Biochemist: The target is an outer membrane protein assembly factor BamE domain-containing protein from Nevskia, possibly just one domain of it.

Target sequence: MNAFRAVTLAGVFALAACSSKVTPENYDKIGPGMSRAEVHAILGKPDDVNAEDIGGLLSLSKERWHAGKKVLTVTYGNDSVALKSFETESDTPK

Starting nanobody: QVQLQESGGGLVQPGGSLRLSCAASGSTFSAIFNGWYRQVPGKERELVATIMPGDTVKFADSARGRFTISRGNAKNTVYLQMNNLKPEDTAVYYCWSINIRRSLKKTWGQGTQVTVSS

Predicted starting complex, target first:
């Protein structure tokens, strides 16, 4: 019983670290011009990433984090935040 | 889907000007990134200009100082003003749009021919 309790504490660390970063408060901290690294420091690793090159002069990338039914999306131009949104997932783009 | 239609192309003498327009058909622009590419026959498409959030613009070196790009969001239109045109500006010009709320893939117009010749 005692050894299993210690392993449970390690699991608790993982759960606490994963569940707390994708919040309205942290969303409000993200602003135009912020780097990808700065965004990751606030939100953690994204759940998915897409990228597109525009003529060699502009790289676009889009990162998404899920928070229940909501999705936090950050779009970067040349490693700089260009757009953010925090919308309900049921609102599917066409 | 957003559909894009270019207009304003034509034949012009060197040193002349043209204003290209790109209109969204049947919907409002919801894209934050817009721009223009051009393609000389037998060559790869090249970026001419892009307009980004906050109306920040970037130009290819060949266009810098001669071209400007702007939005008419109330009219769902993107413009490319081309001044001091040169024979090397002869190409098909394509408008493009990215609705970054949906994807990073470009929607393209059908193109408009610009010919700069004596």
């Amino acid at each position: 019983m005692n050894a299993f309790r210690a392993v449970t504490l390690a699991g608790v660390f993982a759960l606490a670290a994963c569940s707390s970063k994708v919040t309205p408060e942290n969303y409000d901290k993200i602003g135009p011009g912020m780097s990808r690294a700065e965004v990751h420091a606030i939100l953690g690793k994204p759940d998915d990433v897409n990228a597109e090159d525009i003529g060699g002069l502009l790289s676009l990338s889009k990162e998404r984090w899920h928070a229940g039914k909501k999705v936090l999306t950050v779009t970067y131009g040349n490693d700089s935040v260009a757009l953010k949104s925090f919308e309900t997932e049921s609102d599917t783009p066409k | 889907q957003v559909q894009l239609q270019e207009s304003g192309g034509g034949l012009v003498q060197p040193g002349g000007s043209l204003r290209l327009s790109c209109a969204a058909s049947g919907s409002t622009f919801s894209a934050i990134f817009n721009g223009w590419y051009r393609q000389v026959p037998g060559k790869e498409r090249e970026l001419v200009a892009t307009i980004m959030p906050g109306d920040t613009v970037k130009f290819a070196d060949s266009a810098r100082g001669r071209f400007t790009i702007s939005r008419g969001n109330a009219k769902n239109t993107v413009y490319l003003q081309m001044n001091n045109l040169k024979p090397e500006d002869t190409a098909v010009y394509y408008c493009w749009s990215i609705n970054i709320r949906r994807s990073l893939k470009k929607t393209w117009g059908q193109g408009t021919q610009v010919t700069v010749s004596s």

Structural biologist: Every structure and every shift in binding discussed here is computed, with none measured.

Biochemist: Numbering straight along each chain, the first mutant takes the binder's Ile98 to Tyr, in CDR3. How does it fare?

Structural biologist: It comes out far behind the parent in the prediction. Ile98 rests against the target's Ile54 and Leu60, whereas the tyrosine mutant has no reliable placement on the target. A bulky ring with a polar tip probably fits poorly against those aliphatic side chains.

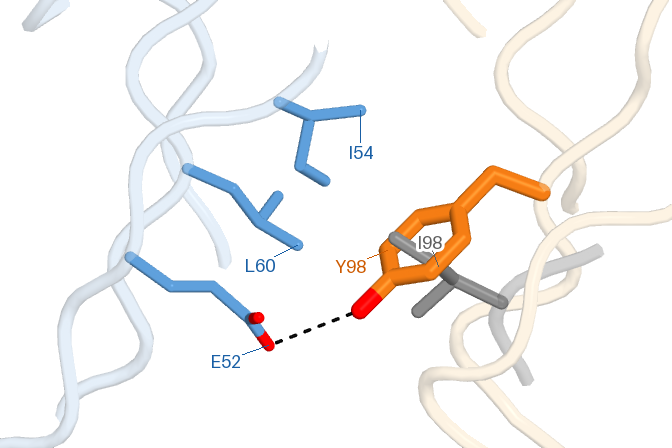
Ile98 to Tyr near the target's Glu52, Ile54 and Leu60, with the old side chain gray, the new one orange and target residues blue. Only one of the repeated predictions is pictured each time, with dashes for its possible hydrogen bonds; the text follows the consensus of the predictions, so the two can differ.

Biochemist: What about Val57 to Thr in the binder's CDR2?

Structural biologist: The prediction puts it about level with the parent. Neither side chain keeps a lasting contact with the target, so the added hydroxyl seems to matter little.

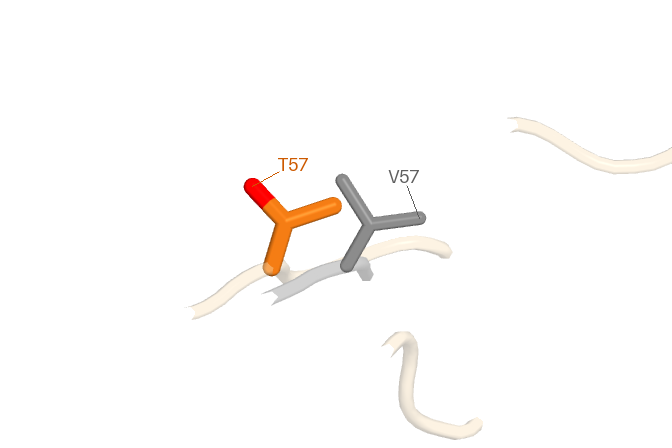
Val57 to Thr, with no target residue near enough to draw.

Biochemist: And Phe59 to Leu, in the same loop?

Structural biologist: Predicted binding stays about the same. Both residues only graze the target's Leu57, which suggests the ring contributes little.

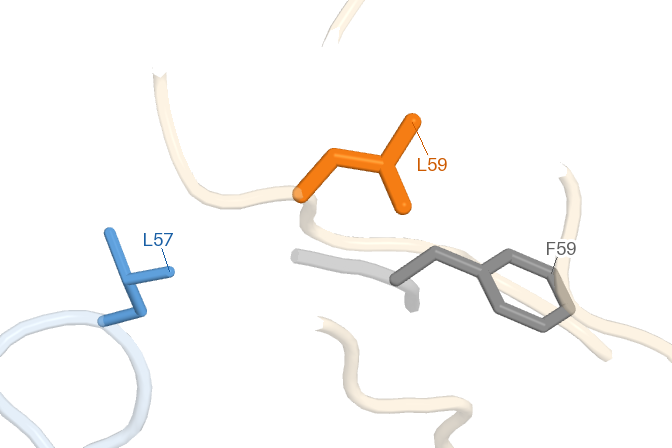
Phe59 to Leu beside the target's Leu57.

Biochemist: In the binder's CDR1, what does Phe33 to Ala do?

Structural biologist: This mutant comes out ahead in the prediction and becomes the parent. Phe33 lies against the target's Leu58, Leu60 and Ala82, and alanine gives up those contacts. However, the binder's Ala31 now meets target Leu83, Thr50 meets Leu58, and Met52 reaches Leu60. Removing the ring may let its neighbors settle closer to this hydrophobic surface.

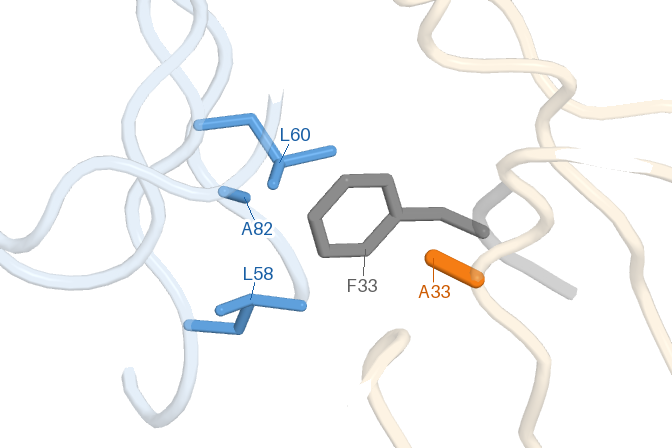
Phe33 to Ala with the target's Leu58, Leu60 and Ala82.

Biochemist: With Ala33 in place, how do Ile98 to Met and Ile100 to His do together in CDR3?

Structural biologist: They fall far behind in the prediction. Met98 keeps the target's Leu60 but loses Ile54. His100 forms hydrogen bonds to target Thr75 and Ser85, but lacks the backbone hydrogen bond that Ile100 makes to Lys62. The binder's Arg101 gains a salt bridge to target Glu87, while Ala31 and Arg101 both leave Leu83. The new polar contacts apparently fail to repay the losses, though neither change can be blamed alone.

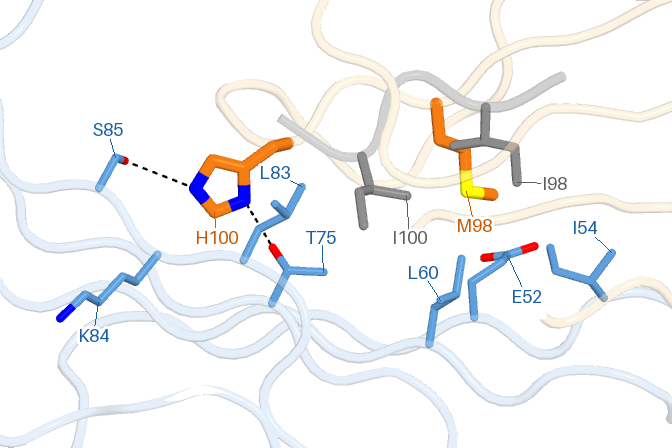
Ile98 to Met and Ile100 to His among the target's Ile54, Leu60, Thr75, Leu83 and Ser85.

Biochemist: Staying in CDR3, what about Trp96 to Phe with Ser103 to Asn?

Structural biologist: In the prediction, the pair comes out behind. Phe96 still contacts the target's Ile54, and Asn103 meets Asn50, where serine only skims Lys62. The binder's Ile32 moves onto target Leu60, Thr75 and Leu83, while Ala31 and Arg101 lose Leu83. The smaller ring may cover Ile54 less well, but the two effects cannot be separated.

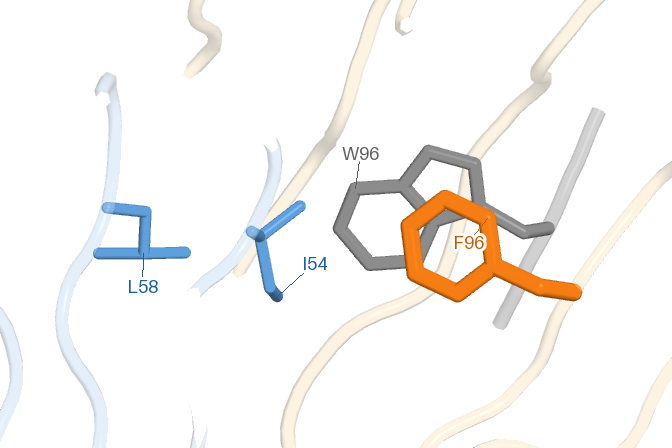
Trp96 to Phe near the target's Ile54 and Leu58.

Biochemist: Suppose the binder takes Ile100 to Asn and Arg101 to Ile.

Structural biologist: That lands far behind the parent, with no dependable complex predicted. In the parent, both residues contact the target's Leu83, and Ile100 also touches Thr75. A polar amide may suit that surface poorly, although the change at 101 could contribute.

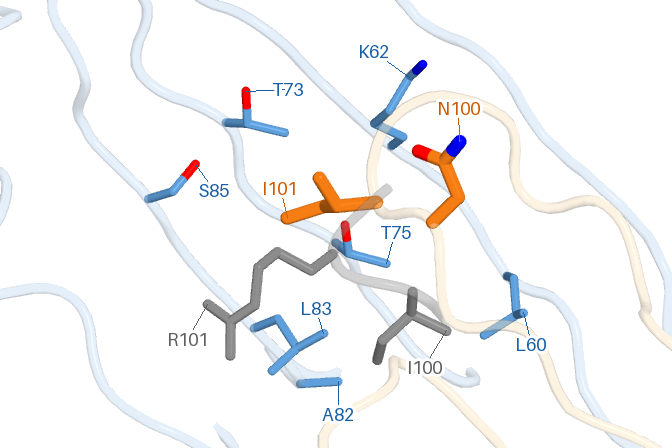
Ile100 to Asn and Arg101 to Ile near the target's Lys62, Thr75 and Leu83.

Biochemist: How about Phe59 to Leu again, now with Leu104 to Tyr in CDR3?

Structural biologist: The prediction leaves it far behind, and its position on the target is uncertain. Leu104 lies across two target stretches, Asn50 to Glu52 and Leu60 to Lys62. Since Leu59 alone makes little difference in the starting design, suspicion falls on the tyrosine, which this site may not accommodate.

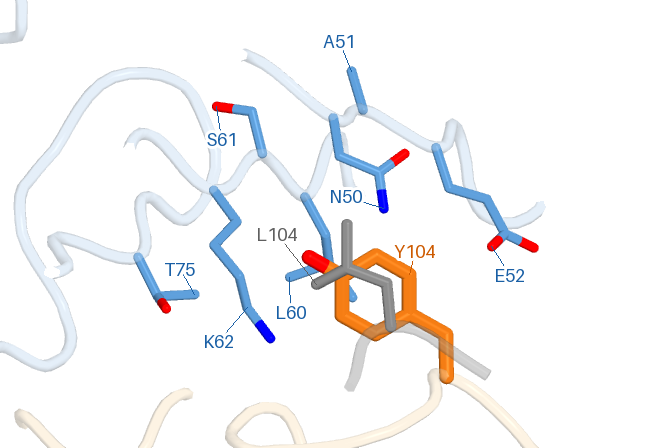
Leu104 to Tyr over the target's Asn50 to Glu52 and Leu60 to Lys62.

Biochemist: What happens with the binder's Arg101 to Ala by itself?

Structural biologist: It comes out roughly even in the prediction. Arginine leans on the target's Leu83, while alanine only brushes Leu83 and Lys62. The long, charged side chain looks dispensable in this parent.

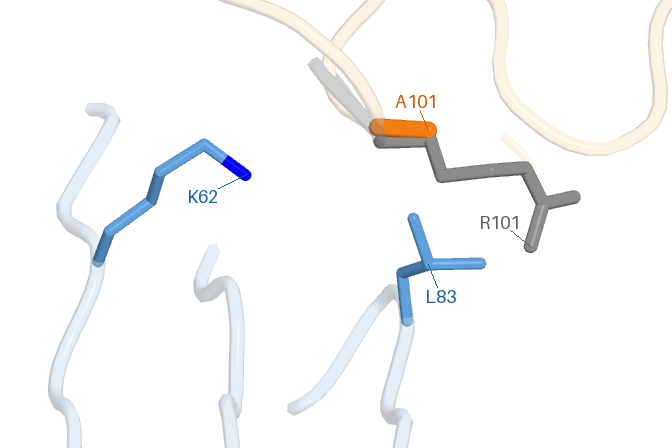
Arg101 to Ala near the target's Lys62 and Leu83.

Biochemist: And the binder's Ile98 to Val?

Structural biologist: That comes out behind in the prediction. Valine keeps the target's Leu60 but no longer reaches Ile54, and a new contact between binder Ile100 and Leu60 apparently doesn't compensate. Taken with tyrosine and methionine, this suggests that isoleucine has the length and shape to span both target residues.

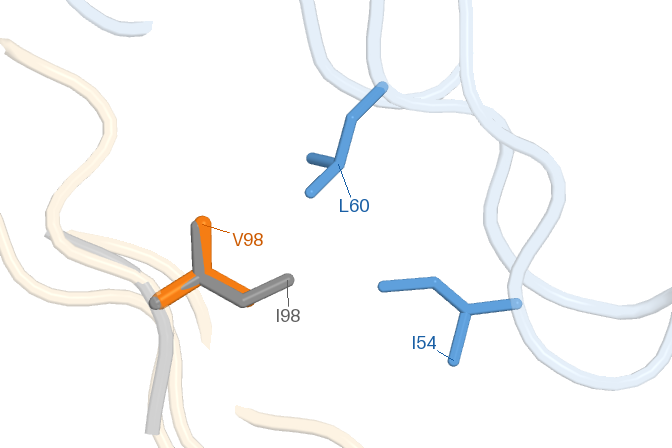
Ile98 to Val with the target's Ile54 and Leu60.

Biochemist: What does the binder's Leu104 to Phe give?

Structural biologist: A mutant that comes out ahead in the prediction, so Phe104 joins Ala33 in the parent. The ring keeps the target's Ala51, Glu52, Leu60, Ser61 and Lys62, and trades Asn50 for Thr75. Binder Ile100 gains Leu60, and Arg101 swaps its Leu83 contact for a backbone hydrogen bond to Lys62. A flat, nonpolar ring seems to cover these strands well, so tyrosine's trouble may lie in its hydroxyl.

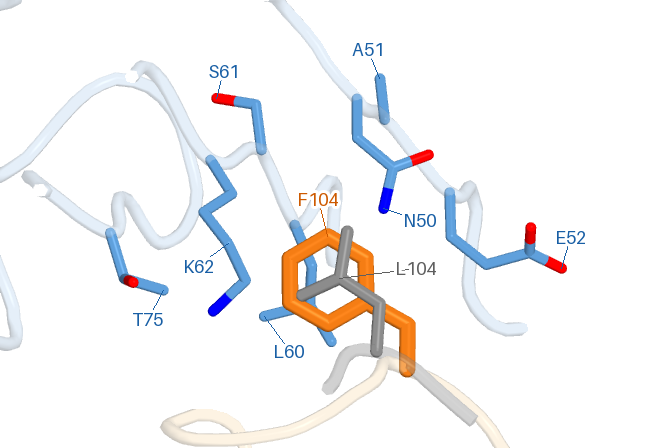
Leu104 to Phe among the target's Asn50, Glu52, Leu60, Lys62 and Thr75.

Biochemist: Back in CDR2, what about Thr50 to Ser with Phe59 to Ile?

Structural biologist: Mutant and parent finish about level in the prediction. Serine lacks threonine's methyl group and only grazes the target's Leu58, while position 59 stays marginal at Leu57. Binder Arg101 also loses its backbone bond to Lys62, so none of these contacts looks decisive.

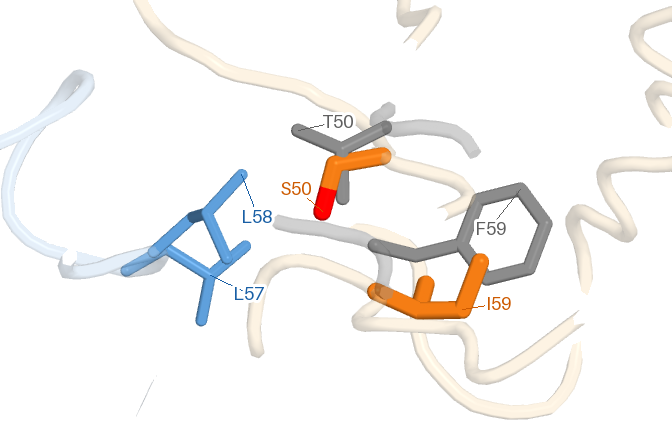
Thr50 to Ser and Phe59 to Ile beside the target's Leu57 and Leu58.

Biochemist: And Ser30 to Leu in CDR1, combined with Ile100 to Thr?

Structural biologist: Together they come out far behind in the prediction. Leu30 loses serine's faint touch on the target's Leu83. Thr100 keeps Leu83 and the backbone bond to Lys62 but drops Leu60 and Thr75, and binder Phe104 loses Thr75 too. Thinner hydrophobic packing around 100 is a plausible cause, though Leu30 may share the blame.

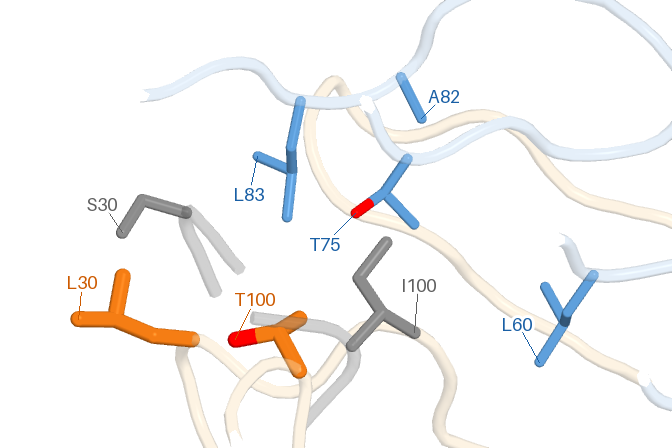
Ser30 to Leu and Ile100 to Thr near the target's Leu60, Thr75 and Leu83.

Biochemist: What if the only change is the binder's Ile100 to Val?

Structural biologist: It falls behind in the prediction. Valine retains the target's Leu60, Thr75 and Leu83 and the backbone bond to Lys62, and binder Arg102 adds a backbone bond to that lysine. The contacts don't explain the drop, but a side chain one carbon smaller may fill the space less snugly.

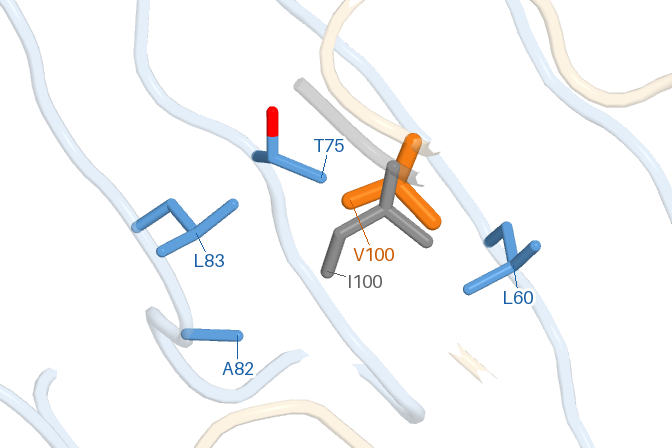
Ile100 to Val with the target's Leu60, Thr75 and Leu83.

Biochemist: And Ile100 to Gln?

Structural biologist: Glutamine comes out far behind in the prediction. It keeps the backbone bond to target Lys62 and the contact with Leu83, yet loses Leu60 and Thr75. As a lone change, it is good evidence that this site prefers hydrocarbon to a polar amide.

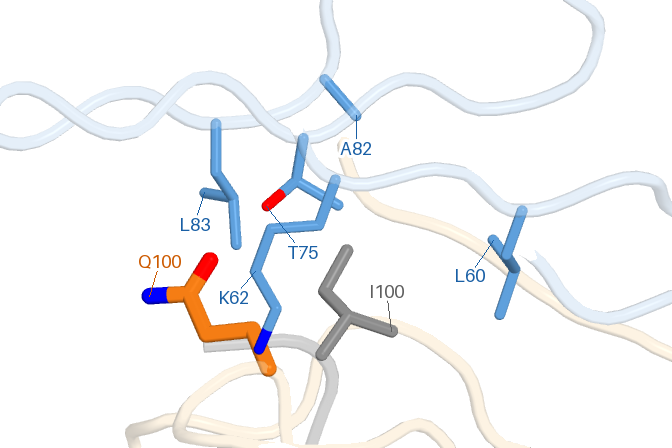
Ile100 to Gln near the target's Leu60, Lys62, Thr75 and Leu83.

Biochemist: How does Ile100 to Ser do with Arg102 to Tyr, also in CDR3?

Structural biologist: The prediction places it far behind the parent. Ser100 holds only the backbone bond to target Lys62. Tyr102 reaches target Pro93, where arginine merely skims Lys62, and the binder's framework Tyr37 loses its hydrogen bond to the backbone of target Gly55. The result fits a need for nonpolar bulk at 100, without isolating it.

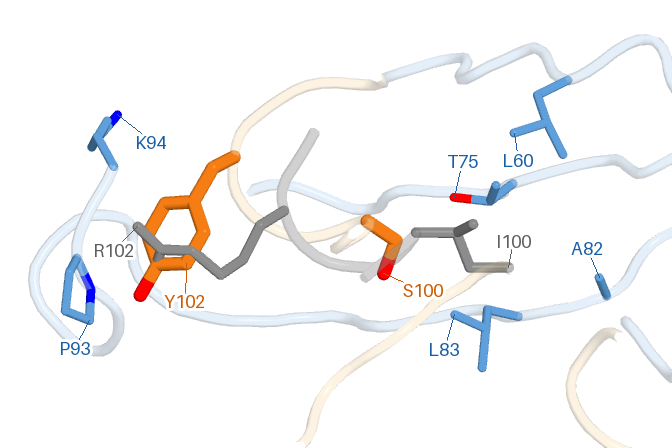
Ile100 to Ser and Arg102 to Tyr with the target's Leu60, Thr75, Leu83 and Pro93.

Biochemist: What about the binder's Ile100 to Leu with Ser103 to Asp?

Structural biologist: This pair comes out ahead in the prediction, and both changes enter the parent. Leucine preserves the contacts with target Leu60, Thr75 and Leu83 and the backbone bond to Lys62, though binder Arg101 loses its own bond there. Neither serine nor aspartate at 103 holds on to the target. Leucine's branching might fit better, or the negative charge might help, but the contacts don't settle it.

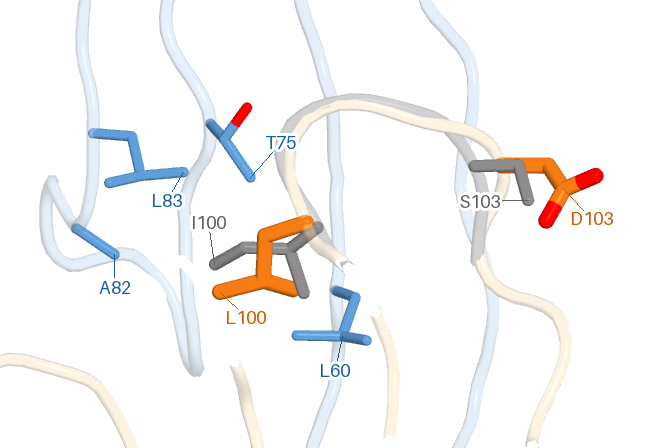
Ile100 to Leu and Ser103 to Asp, with the target's Leu60, Thr75 and Leu83.

Biochemist: And Pro53 to Leu in CDR2, with Arg101 to Val?

Structural biologist: They come out far behind in the prediction. Both positions touch the target only lightly before and after, 53 near Ala82 and 101 near Lys62 and Leu83, but binder Leu100 loses Leu83. Replacing a rigid proline or introducing a branched valine could reshape either loop, and I can't tell which matters.

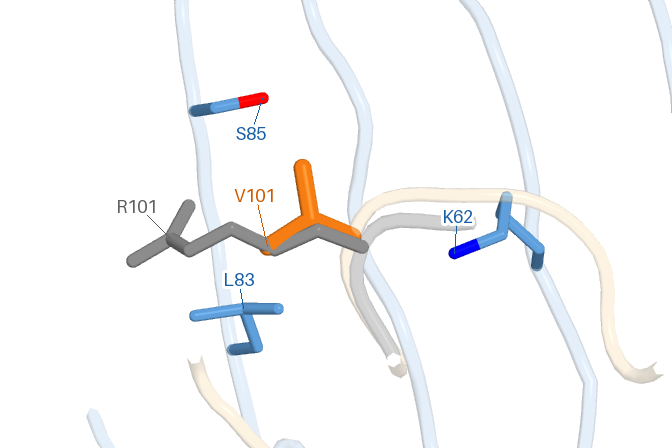
Arg101 to Val near the target's Lys62, Leu83 and Ser85.

Biochemist: Which design is best overall?

Structural biologist: The one carrying Phe33 to Ala, Ile100 to Leu, Ser103 to Asp and Leu104 to Phe. It comes out far ahead of the start in the prediction, with moderate confidence in the modelled interface.

Its sequence: QVQLQESGGGLVQPGGSLRLSCAASGSTFSAIANGWYRQVPGKERELVATIMPGDTVKFADSARGRFTISRGNAKNTVYLQMNNLKPEDTAVYYCWSINLRRDFKKTWGQGTQVTVSS

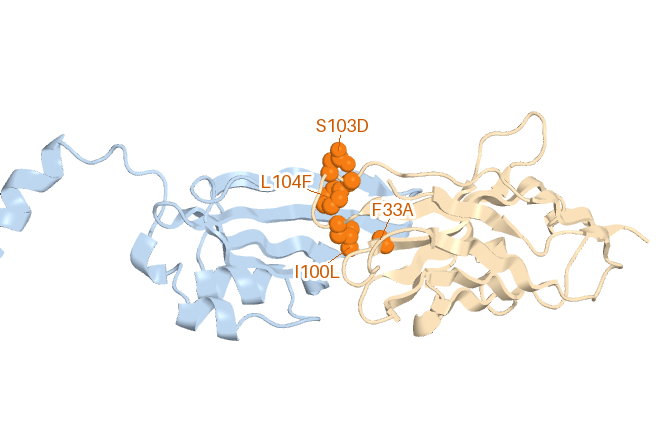
The final complex, with the target pale blue, the binder pale orange and side chains that differ from the start as orange spheres.

Biochemist: So what does this target want from a binder?

Structural biologist: The predictions favor close-fitting nonpolar side chains over its strands, chiefly from CDR3. That means isoleucine at 98 to span target Ile54 and Leu60, leucine or isoleucine at 100 against Leu60, Thr75 and Leu83, and phenylalanine at 104 across Ala51, Glu52 and Leu60 to Lys62. They also favor a small alanine at 33, which seems to let binder Ala31, Thr50 and Met52 close in.

Binder Trp96, Leu47 and Lys106 cover target Ile54, while Tyr37 and the backbone at 100 supply hydrogen bonds to Gly55 and Lys62. Binder positions 57 and 59 tolerate conservative changes, and 101 accepts alanine. The predictions argue against polar or smaller residues at 100, tyrosine or valine at 98, and probably tyrosine at 104.